Cas2 is a bacterial CRISPR-associated protein, classed as an endoribonuclease, that works with Cas1 to capture new spacers. The site considered here lay mainly where one of its helices ends and runs into a loop, and the binder was a nanobody of 120 residues.

Target sequence: MKKEGTRFMRILVFFDLPTETAENRHNAAKFRNNLIKDGYYMLQYSVYCRICRGMDSSEKHIRRLMMRTPMEGNIRVLEITEKQYERMKIILGKKQLAEQIDSRQLVFF

Starting nanobody: QVQLQESGGGLVQPGGSLRLSCTASESNPNIWLVGWYRQISGKERELVARILPRYGDTDYSDSVKGRFTITRDNTKNTVYLQMNSLKRGDTAVYYCNAREATSTSSRSIWGQGTQVTVSS

Modelled complex:
């Protein structure tokens, strides 16, 4: 049974950043690398996801993302519950290892 | 339409201080990010400091950490940049930028800039 007070969230980040100039490519790479450093994994091309323990964690990471926005391009952010994420259907392909909440982490917390 | 007015630039000796102000022409709840950028003559604009006006979260470039402080006063639609321990390398035109987002669009709003000159 689920424990009261613990709720995993997922942050989905969708982006389309220009790469036409060297500065554009630098900024796009910096944005992507900052996501990876902040614990996001690539769900698929141009879509990144982060698993967050609770609403406070997800809100903190969304604010950090907002602070790192480049000047050009398109970025969308969607915060959903773990239950909503689990309703995602894999029409083609397989679930990645990074999408799973590590059971060893759950045991130690 | 929101316009940004910078003020507070000027001539100052090394080690001195200045406070820049960036005032929006009206309250706009869709402005979610305000930042100070600077342009050293002949170079591209670079980020100096940013603030999320709603939450108060801030970020600084490495070159100004510990010397500059960005703050806001939402009742005056104003963001400030307190610049301490100024160096000759801080000489630049300083620009205020506000990022506005609505349900249908986003845009970047720039001020006209204010000159800061650090010289003895």
């Amino acid at each position: 049974m689920k424990k009261e007070g613990t709720r995993f969230m997922r942050i989905l980040v969708f982006f389309d950043l220009p790469t036409e100039t060297a500065e554009n490519r630098h900024n796009a790479a910096k944005f992507r690398n900052n996501l990876i450093k902040d614990g996001y994994y690539m769900l698929q091309y141009s879509v990144y996801c982060r698993i967050c323990r609770g609403m406070d964690s997800s809100e903190k990471h969304i604010r950090r993302l907002m602070m790192r926005t480049p000047m050009e391009g398109n970025i969308r952010v969607l915060e959903i519950t773990e239950k909503q994420y689990e309703r995602m259907k894999i029409i083609l392909g397989k679930k990645q290892l990074a999408e799973q909440i590590d059971s060893r982490q759950l045991v130690f917390f | 339409q929101v316009q940004l007015q910078e003020s507070g630039g000027g001539l100052v000796q090394p080690g001195g201080s200045l406070r820049l102000s960036c005032t929006a022409s009206e309250s706009n709840p869709n402005i979610w990010l305000v930042g100070w950028y600077r342009q050293i003559s002949g170079k591209e604009r670079e980020l100096v400091a940013r603030i999320l006006p709603r939450y108060g979260d801030t970020d600084y470039s490495d070159s100004v950490k510990g010397r500059f402080t960005i703050t806001r006063d939402n009742t005056k639609n104003t963001v400030y940049l307190q610049m301490n321990s100024l160096k000759r390398g801080d000489t630049a035109v300083y620009y205020c930028n506000a990022r506005e987002a609505t349900s249908t669009s986003s845009r970047s709003i720039w001020g006209q800039g204010t000159q800061v000159t650090v010289s003895s």

Residues are numbered sequentially along each chain, not by an antibody scheme. All structures and changes in binding described here were computed from modelled interfaces, and none was measured.

On the target, the helix presented Arg63, Met66, Met67 and Arg68, and the loop continued through Thr69, Pro70 and Met71. From the nanobody's CDR2, Leu52 lay against Arg63, Met66 and Met67, Tyr55 rested on Arg63, Asp57 formed a salt bridge with that arginine, and Arg50 hydrogen-bonded to the backbone of Met67 and Thr69. Trp32 of CDR1 touched Met66, and Arg99 of CDR3 bonded to the backbone of Pro70. Each step altered the best design so far, called the parent, and was compared with it.

Our calculations indicated that Asn97Phe, in the nanobody's CDR3, was roughly neutral toward complex formation. The asparagine had only grazed the target's Met71, and the larger ring did no more. The binder's Asp59 and Trp110 picked up contacts with Met67 and Met71, respectively, but without evident benefit, and the starting design remained the parent.

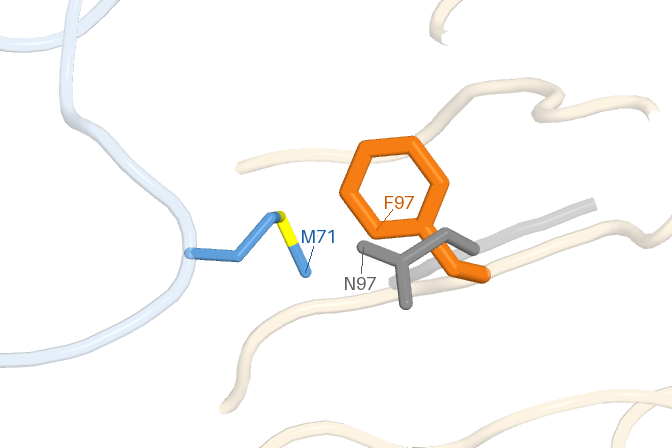
Asn97Phe near Met71, with the old side chain in gray, the new one in orange and the target's residues in blue. Each close-up shows one of several predicted models, with close polar atoms joined by dashes; the text follows the consensus of the predictions, so the two can differ.

With Asp57Arg in CDR2, the binder was expected to bind far less tightly. The aspartate had paired with the target's Arg63, and the variant could not be placed reliably on the target. Reversing the charge presumably turned an attraction into a repulsion between guanidinium groups.

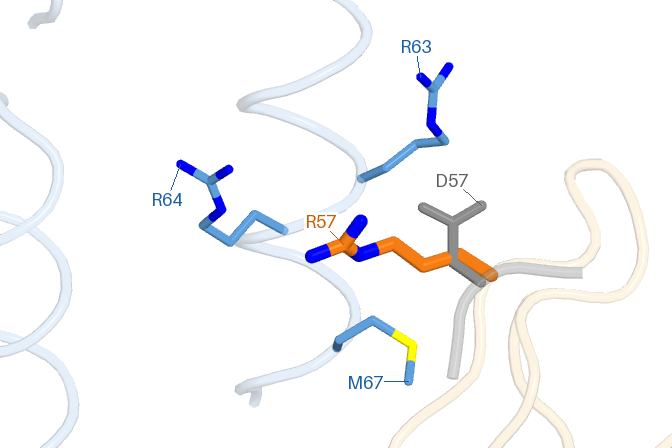
Asp57Arg with the target's Arg63, Arg64 and Met67.

The interaction made by the Leu52Gln variant was predicted to lose much of the parent's strength. This CDR2 leucine had nestled among the target's Arg63, Met66 and Met67, and no dependable arrangement emerged with glutamine. A polar amide was probably a poor partner for a surface made of methionines and the hydrocarbon stem of an arginine.

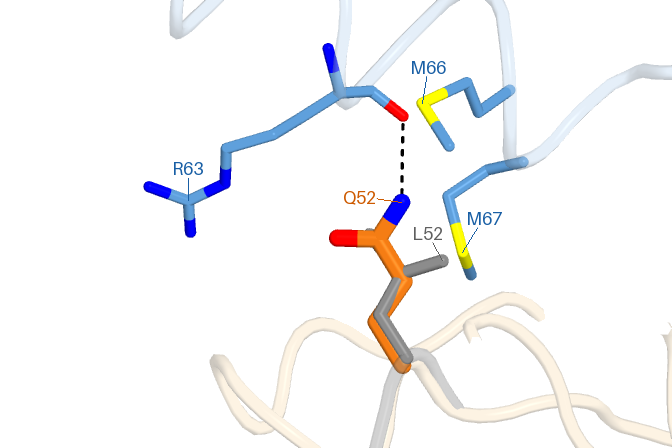
Leu52Gln with the target's Arg63, Met66 and Met67.

Modelled engagement of the target by the Leu52Val variant waned sharply. Valine preserved the hydrophobic character of the position, yet the binding mode was again uncertain. Being shorter and branched nearer the backbone, it may have been unable to span the surface from Arg63 to Met67 as leucine had.

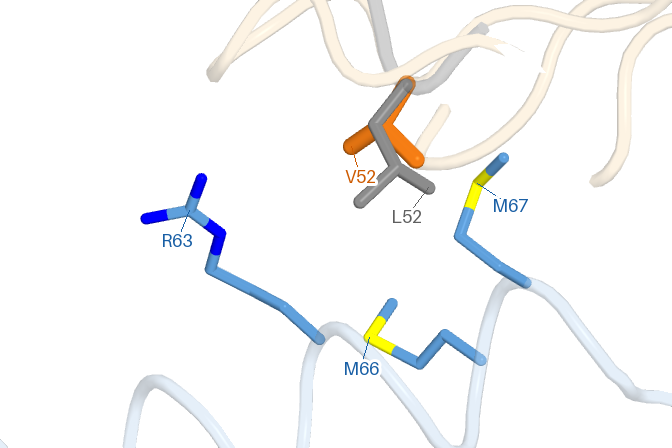
Leu52Val with the target's Arg63, Met66 and Met67.

The calculations suggested that Tyr55Gln, also in CDR2, disfavored complex formation. The tyrosine had lain against the target's Arg63, whereas the glutamine variant found no convincing position. An aromatic ring offers arginine a broad face and the possibility of a cation–π interaction, which a flexible amide probably could not replace.

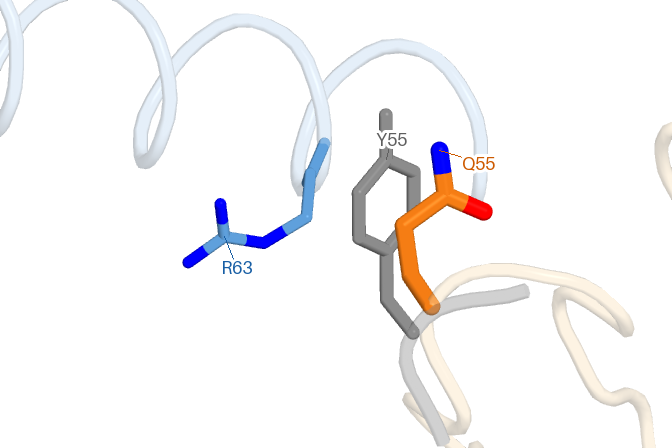
Tyr55Gln beside the target's Arg63.

With Leu33Trp in CDR1 and Arg99Leu in CDR3 together, the binder was expected to bind much more weakly. Leu33 had just brushed the target's Met66 and Met67, and Arg99 had bonded to the backbone of Pro70. The variant's geometry remained unresolved. Crowding by tryptophan or the loss of a hydrogen-bond donor could have been responsible, and the step did not distinguish them.

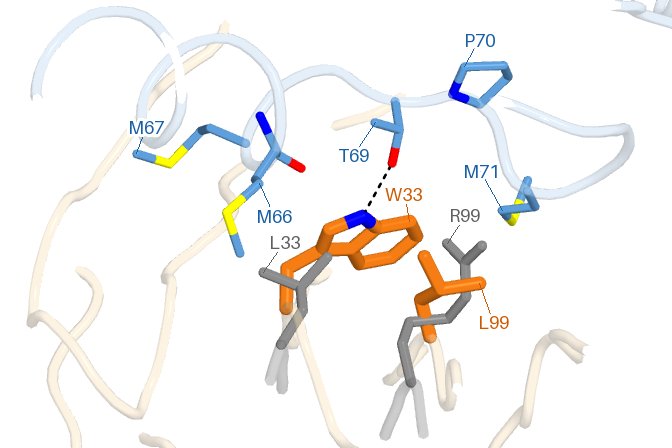
Leu33Trp and Arg99Leu with the target's Met66, Met67, Thr69, Pro70 and Met71.

The variant combining Arg50Thr in CDR2 with Arg99Ile in CDR3 lost predicted strength against the parent. These arginines had reached the target's backbone, the first at Met67 and Thr69 and the second at Pro70. No trustworthy complex was obtained without them. Threonine was probably too short for such bonds, and the isoleucine side chain cannot make them, but neither change could be blamed alone.

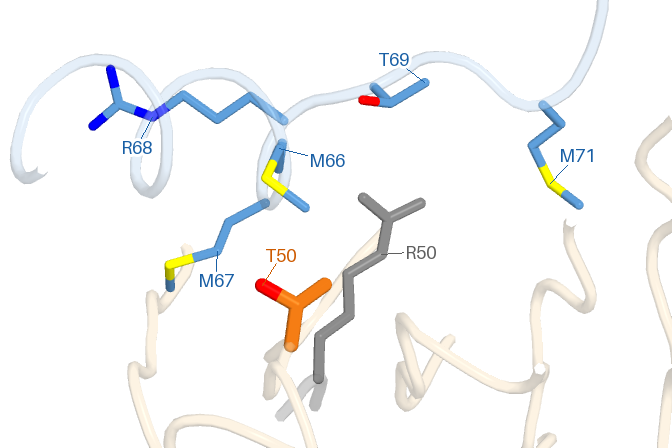
Arg50Thr with the target's Met66, Met67, Arg68, Thr69 and Met71.

Computed engagement by the variant carrying Asn28Ser in CDR1 and Arg99Gln in CDR3 persisted essentially unchanged. Position 28 had no lasting contact with the target in either form. Gln99 gave up the bond to Pro70 and only skimmed Met71, while the binder's Tyr37 met Met71 and its Asp59 met Met67. The Pro70 bond thus seemed dispensable here, perhaps offset by the new packing. The starting design was still the parent.

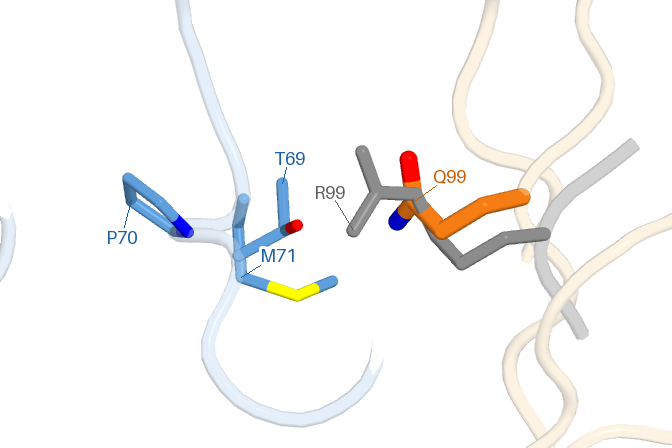
Arg99Gln with the target's Thr69, Pro70 and Met71.

Our calculations indicated that Ser108Asn, in CDR3, favored complex formation. Serine had scarcely reached the target's Met71, whereas asparagine lay against it and hydrogen-bonded to its backbone. The binder's Arg99 also gained a bond to Thr69, and Trp110 settled against Met71. The longer polar side chain apparently helped secure the target's loop, and this variant became the parent.

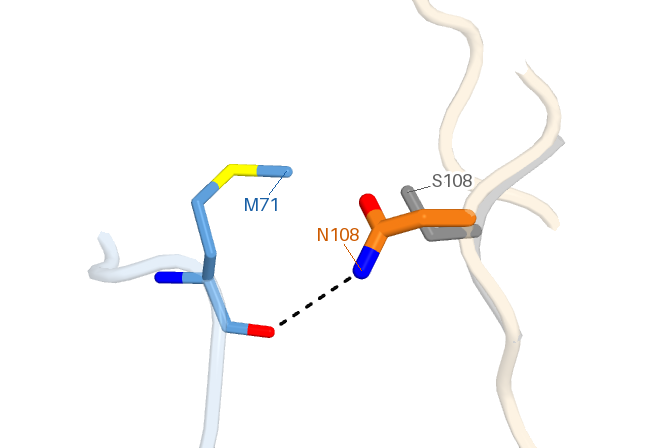
Ser108Asn beside the target's Met71.

With Tyr55Leu in CDR2 and Asn108Asp in CDR3, the binder was expected to bind far less tightly. The pair removed the ring that covered the target's Arg63 and the amide that engaged Met71, and the modelling yielded no credible complex. Aspartate resembles asparagine in shape but cannot ordinarily donate a hydrogen bond to a backbone carbonyl. Either change, or both, could have caused the decline.

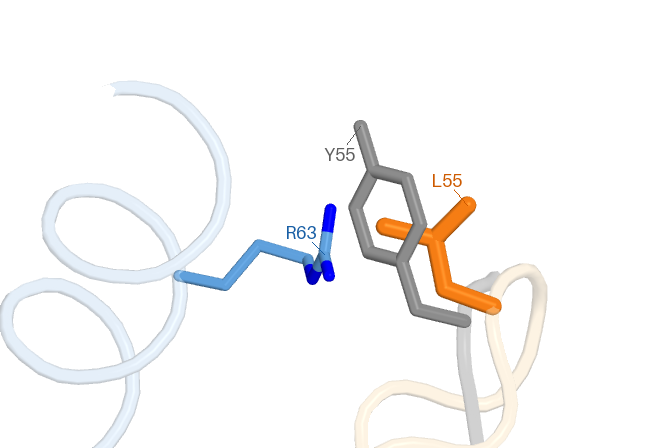
Tyr55Leu beside the target's Arg63.

The interaction made by the Leu52Phe variant was calculated to be weaker than the parent's. Phenylalanine still touched the target's Arg63, Met66 and Met67. Around it, the binder's Leu33 gained packing on Met67 and Arg50 on Met67 and Arg68, but Asp57 no longer packed against Arg63. Taken with the glutamine and valine results, this suggested that the position needed leucine's particular shape as well as its hydrophobicity.

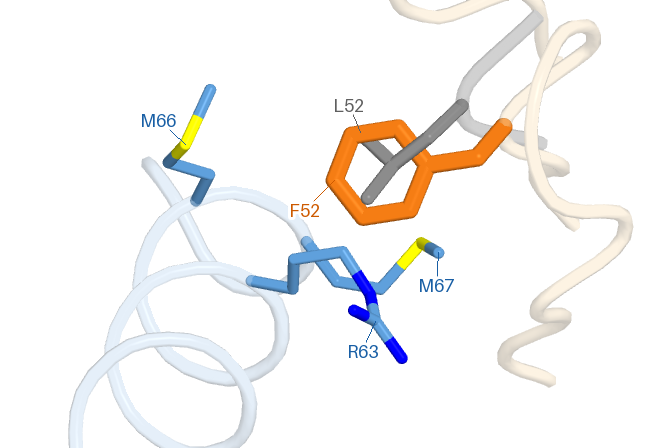
Leu52Phe with the target's Arg63, Met66 and Met67.

Predicted engagement by the Asp57Pro variant fell steeply. In the parent, the aspartate both leaned on the target's Arg63 and paired with its charge, while the proline variant had no well-defined placement. Proline removed the carboxylate and may also have distorted CDR2 by restricting its backbone.

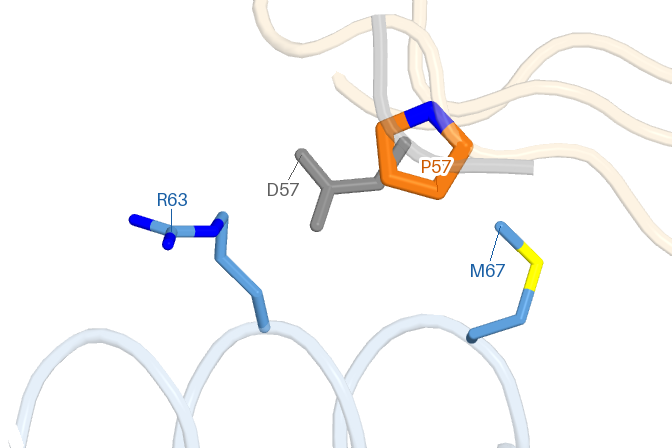
Asp57Pro with the target's Arg63 and Met67.

In the calculations, Arg107Lys in CDR3 made little difference to complex formation. Neither side chain held a persistent contact with the target, and the positive charge was conserved, which probably explained the tolerance. The binder's Asp57 gained a contact with Met67, but the Ser108Asn design stayed on as parent.

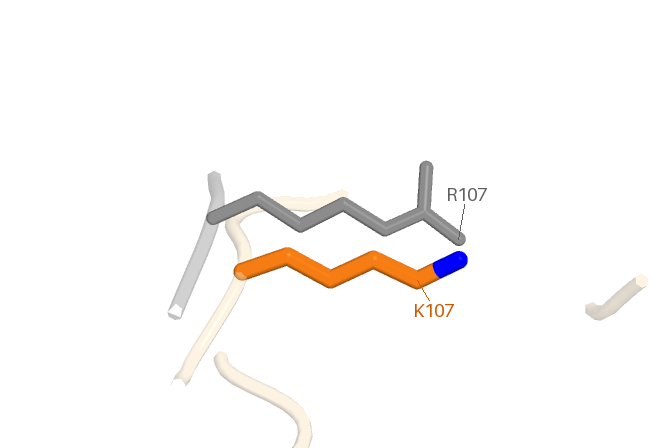
Arg107Lys, with no target residue near enough to be drawn.

With Trp32Tyr in CDR1 and Thr58Phe in CDR2, the binder was expected to bind more tightly. Tyrosine rested on the target's Met66 as tryptophan had, and phenylalanine, like threonine, lay only at the fringe of Met67. The contacts therefore did not explain the gain, nor could it be assigned to one change. Both were carried forward with Asn108 as the new parent.

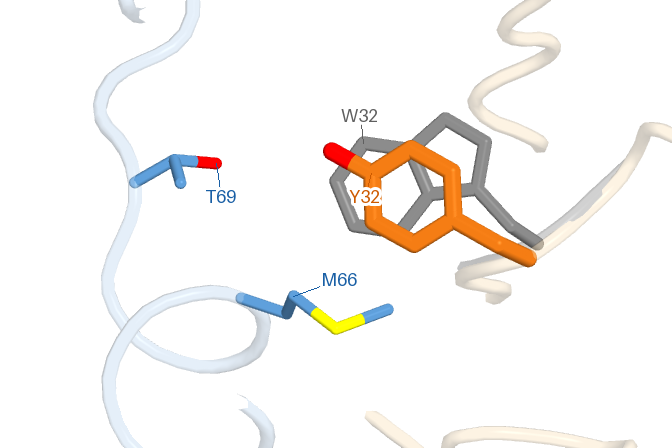
Trp32Tyr with the target's Met66 and Thr69.

The Asp57Asn variant made a weaker predicted interaction than this parent. Aspartate had touched the target's Arg63 and Met67 and formed the salt bridge, but asparagine kept only the Met67 contact. Because the two side chains are nearly the same size, this comparison pointed to the negative charge itself, in agreement with the arginine and proline results.

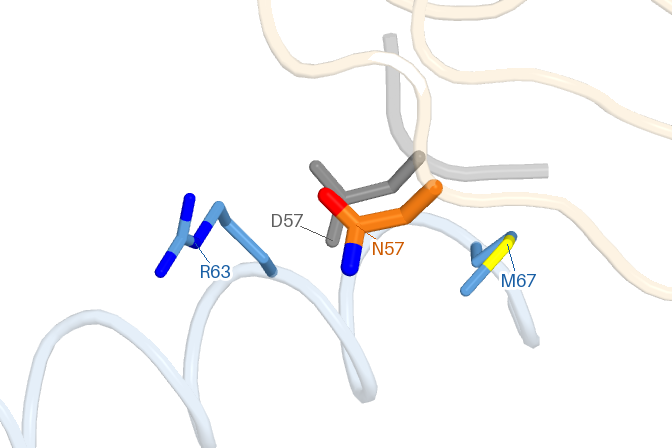
Asp57Asn with the target's Arg63 and Met67.

Modelled engagement by the variant with Leu33Ile in CDR1 and Tyr55Asp in CDR2 waned markedly. Leu33 by now lay against the target's Met67, and isoleucine did likewise. Asp55 still touched Arg63 but formed no salt bridge, and the binder's Asp57 lost its packing on that arginine. A second carboxylate may have been a poor substitute for the ring, consistent with the other replacements of Tyr55, although isoleucine could also have contributed.

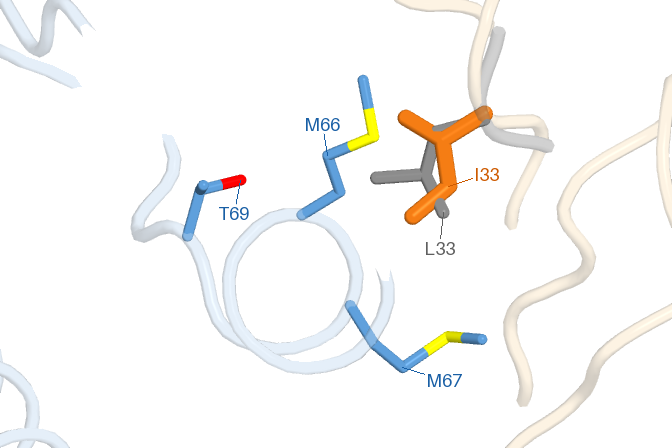
Leu33Ile with the target's Met66, Met67 and Thr69.

Our calculations indicated that Leu33Arg favored complex formation. Arginine retained leucine's packing on the target's Met67 and added hydrogen bonds to the backbone of Met66, Met67 and Thr69 and to the Thr69 side chain. The binder's Arg50 gave up its bond to Thr69 and gained packing on Met67. The end of a helix exposes carbonyl oxygens, which probably suited a guanidinium group carried on a long nonpolar stem. The change was kept.

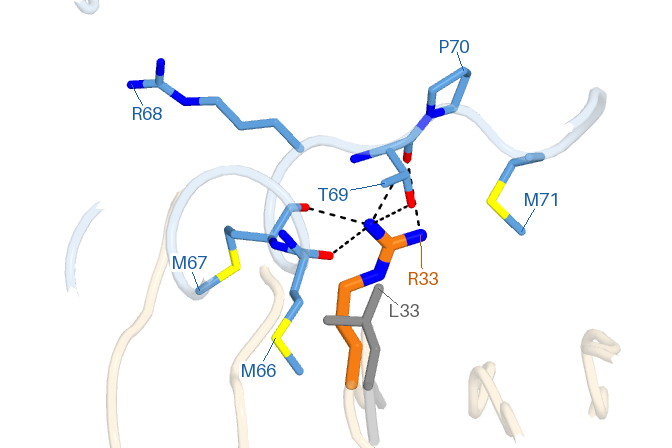
Leu33Arg with the target's Met66, Met67, Arg68, Thr69, Pro70 and Met71.

This variant was the best design overall, combining Trp32Tyr, Leu33Arg, Thr58Phe and Ser108Asn. It was predicted to bind far better than the starting nanobody, although confidence in its modelled interface was only moderate.

Final nanobody: QVQLQESGGGLVQPGGSLRLSCTASESNPNIYRVGWYRQISGKERELVARILPRYGDFDYSDSVKGRFTITRDNTKNTVYLQMNSLKRGDTAVYYCNAREATSTSSRNIWGQGTQVTVSS

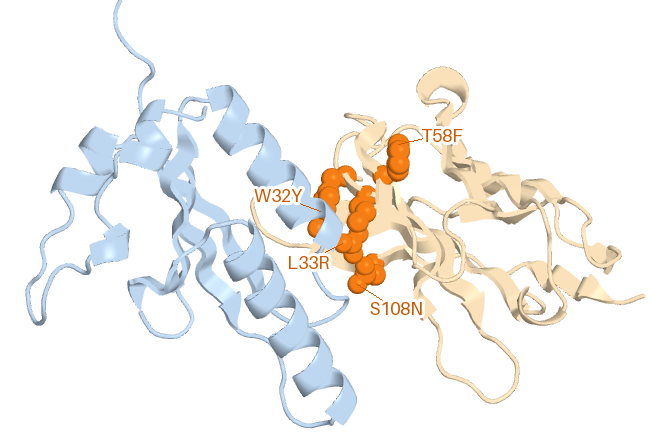
The whole final complex, with the target in pale blue, the binder in pale orange and the side chains that differ from the start as orange spheres.

For this target, the predictions favored a binder that held Arg63 with both a charge and a ring, supplied by Asp57 and Tyr55, and fitted Leu52 against Arg63, Met66 and Met67. Where the helix gave way to the loop, they favored hydrogen-bond donors able to reach the target's backbone: Arg33 at Met66, Met67 and Thr69, and Asn108 at Met71. The binder's Arg50 and Arg99 added similar bonds, though glutamine appeared tolerable at 99. An aromatic residue at 32 covered Met66, with Tyr32 and Phe58 supported only as a pair, while Asp59 and the framework's Trp110 packed against Met67 and Met71, respectively.

The predictions argued against neutralizing or reversing the charge at binder position 57, putting a polar, shorter or bulkier residue at 52, and giving up the ring at 55. Trp33, Ile33, Thr50, Asp108 and aliphatic residues at 99 appeared only in unfavorable pairs, so they warranted caution without being individually excluded. The framework's Glu44 lay near the like charge of the target's Glu23, a possible repulsion that no step tested.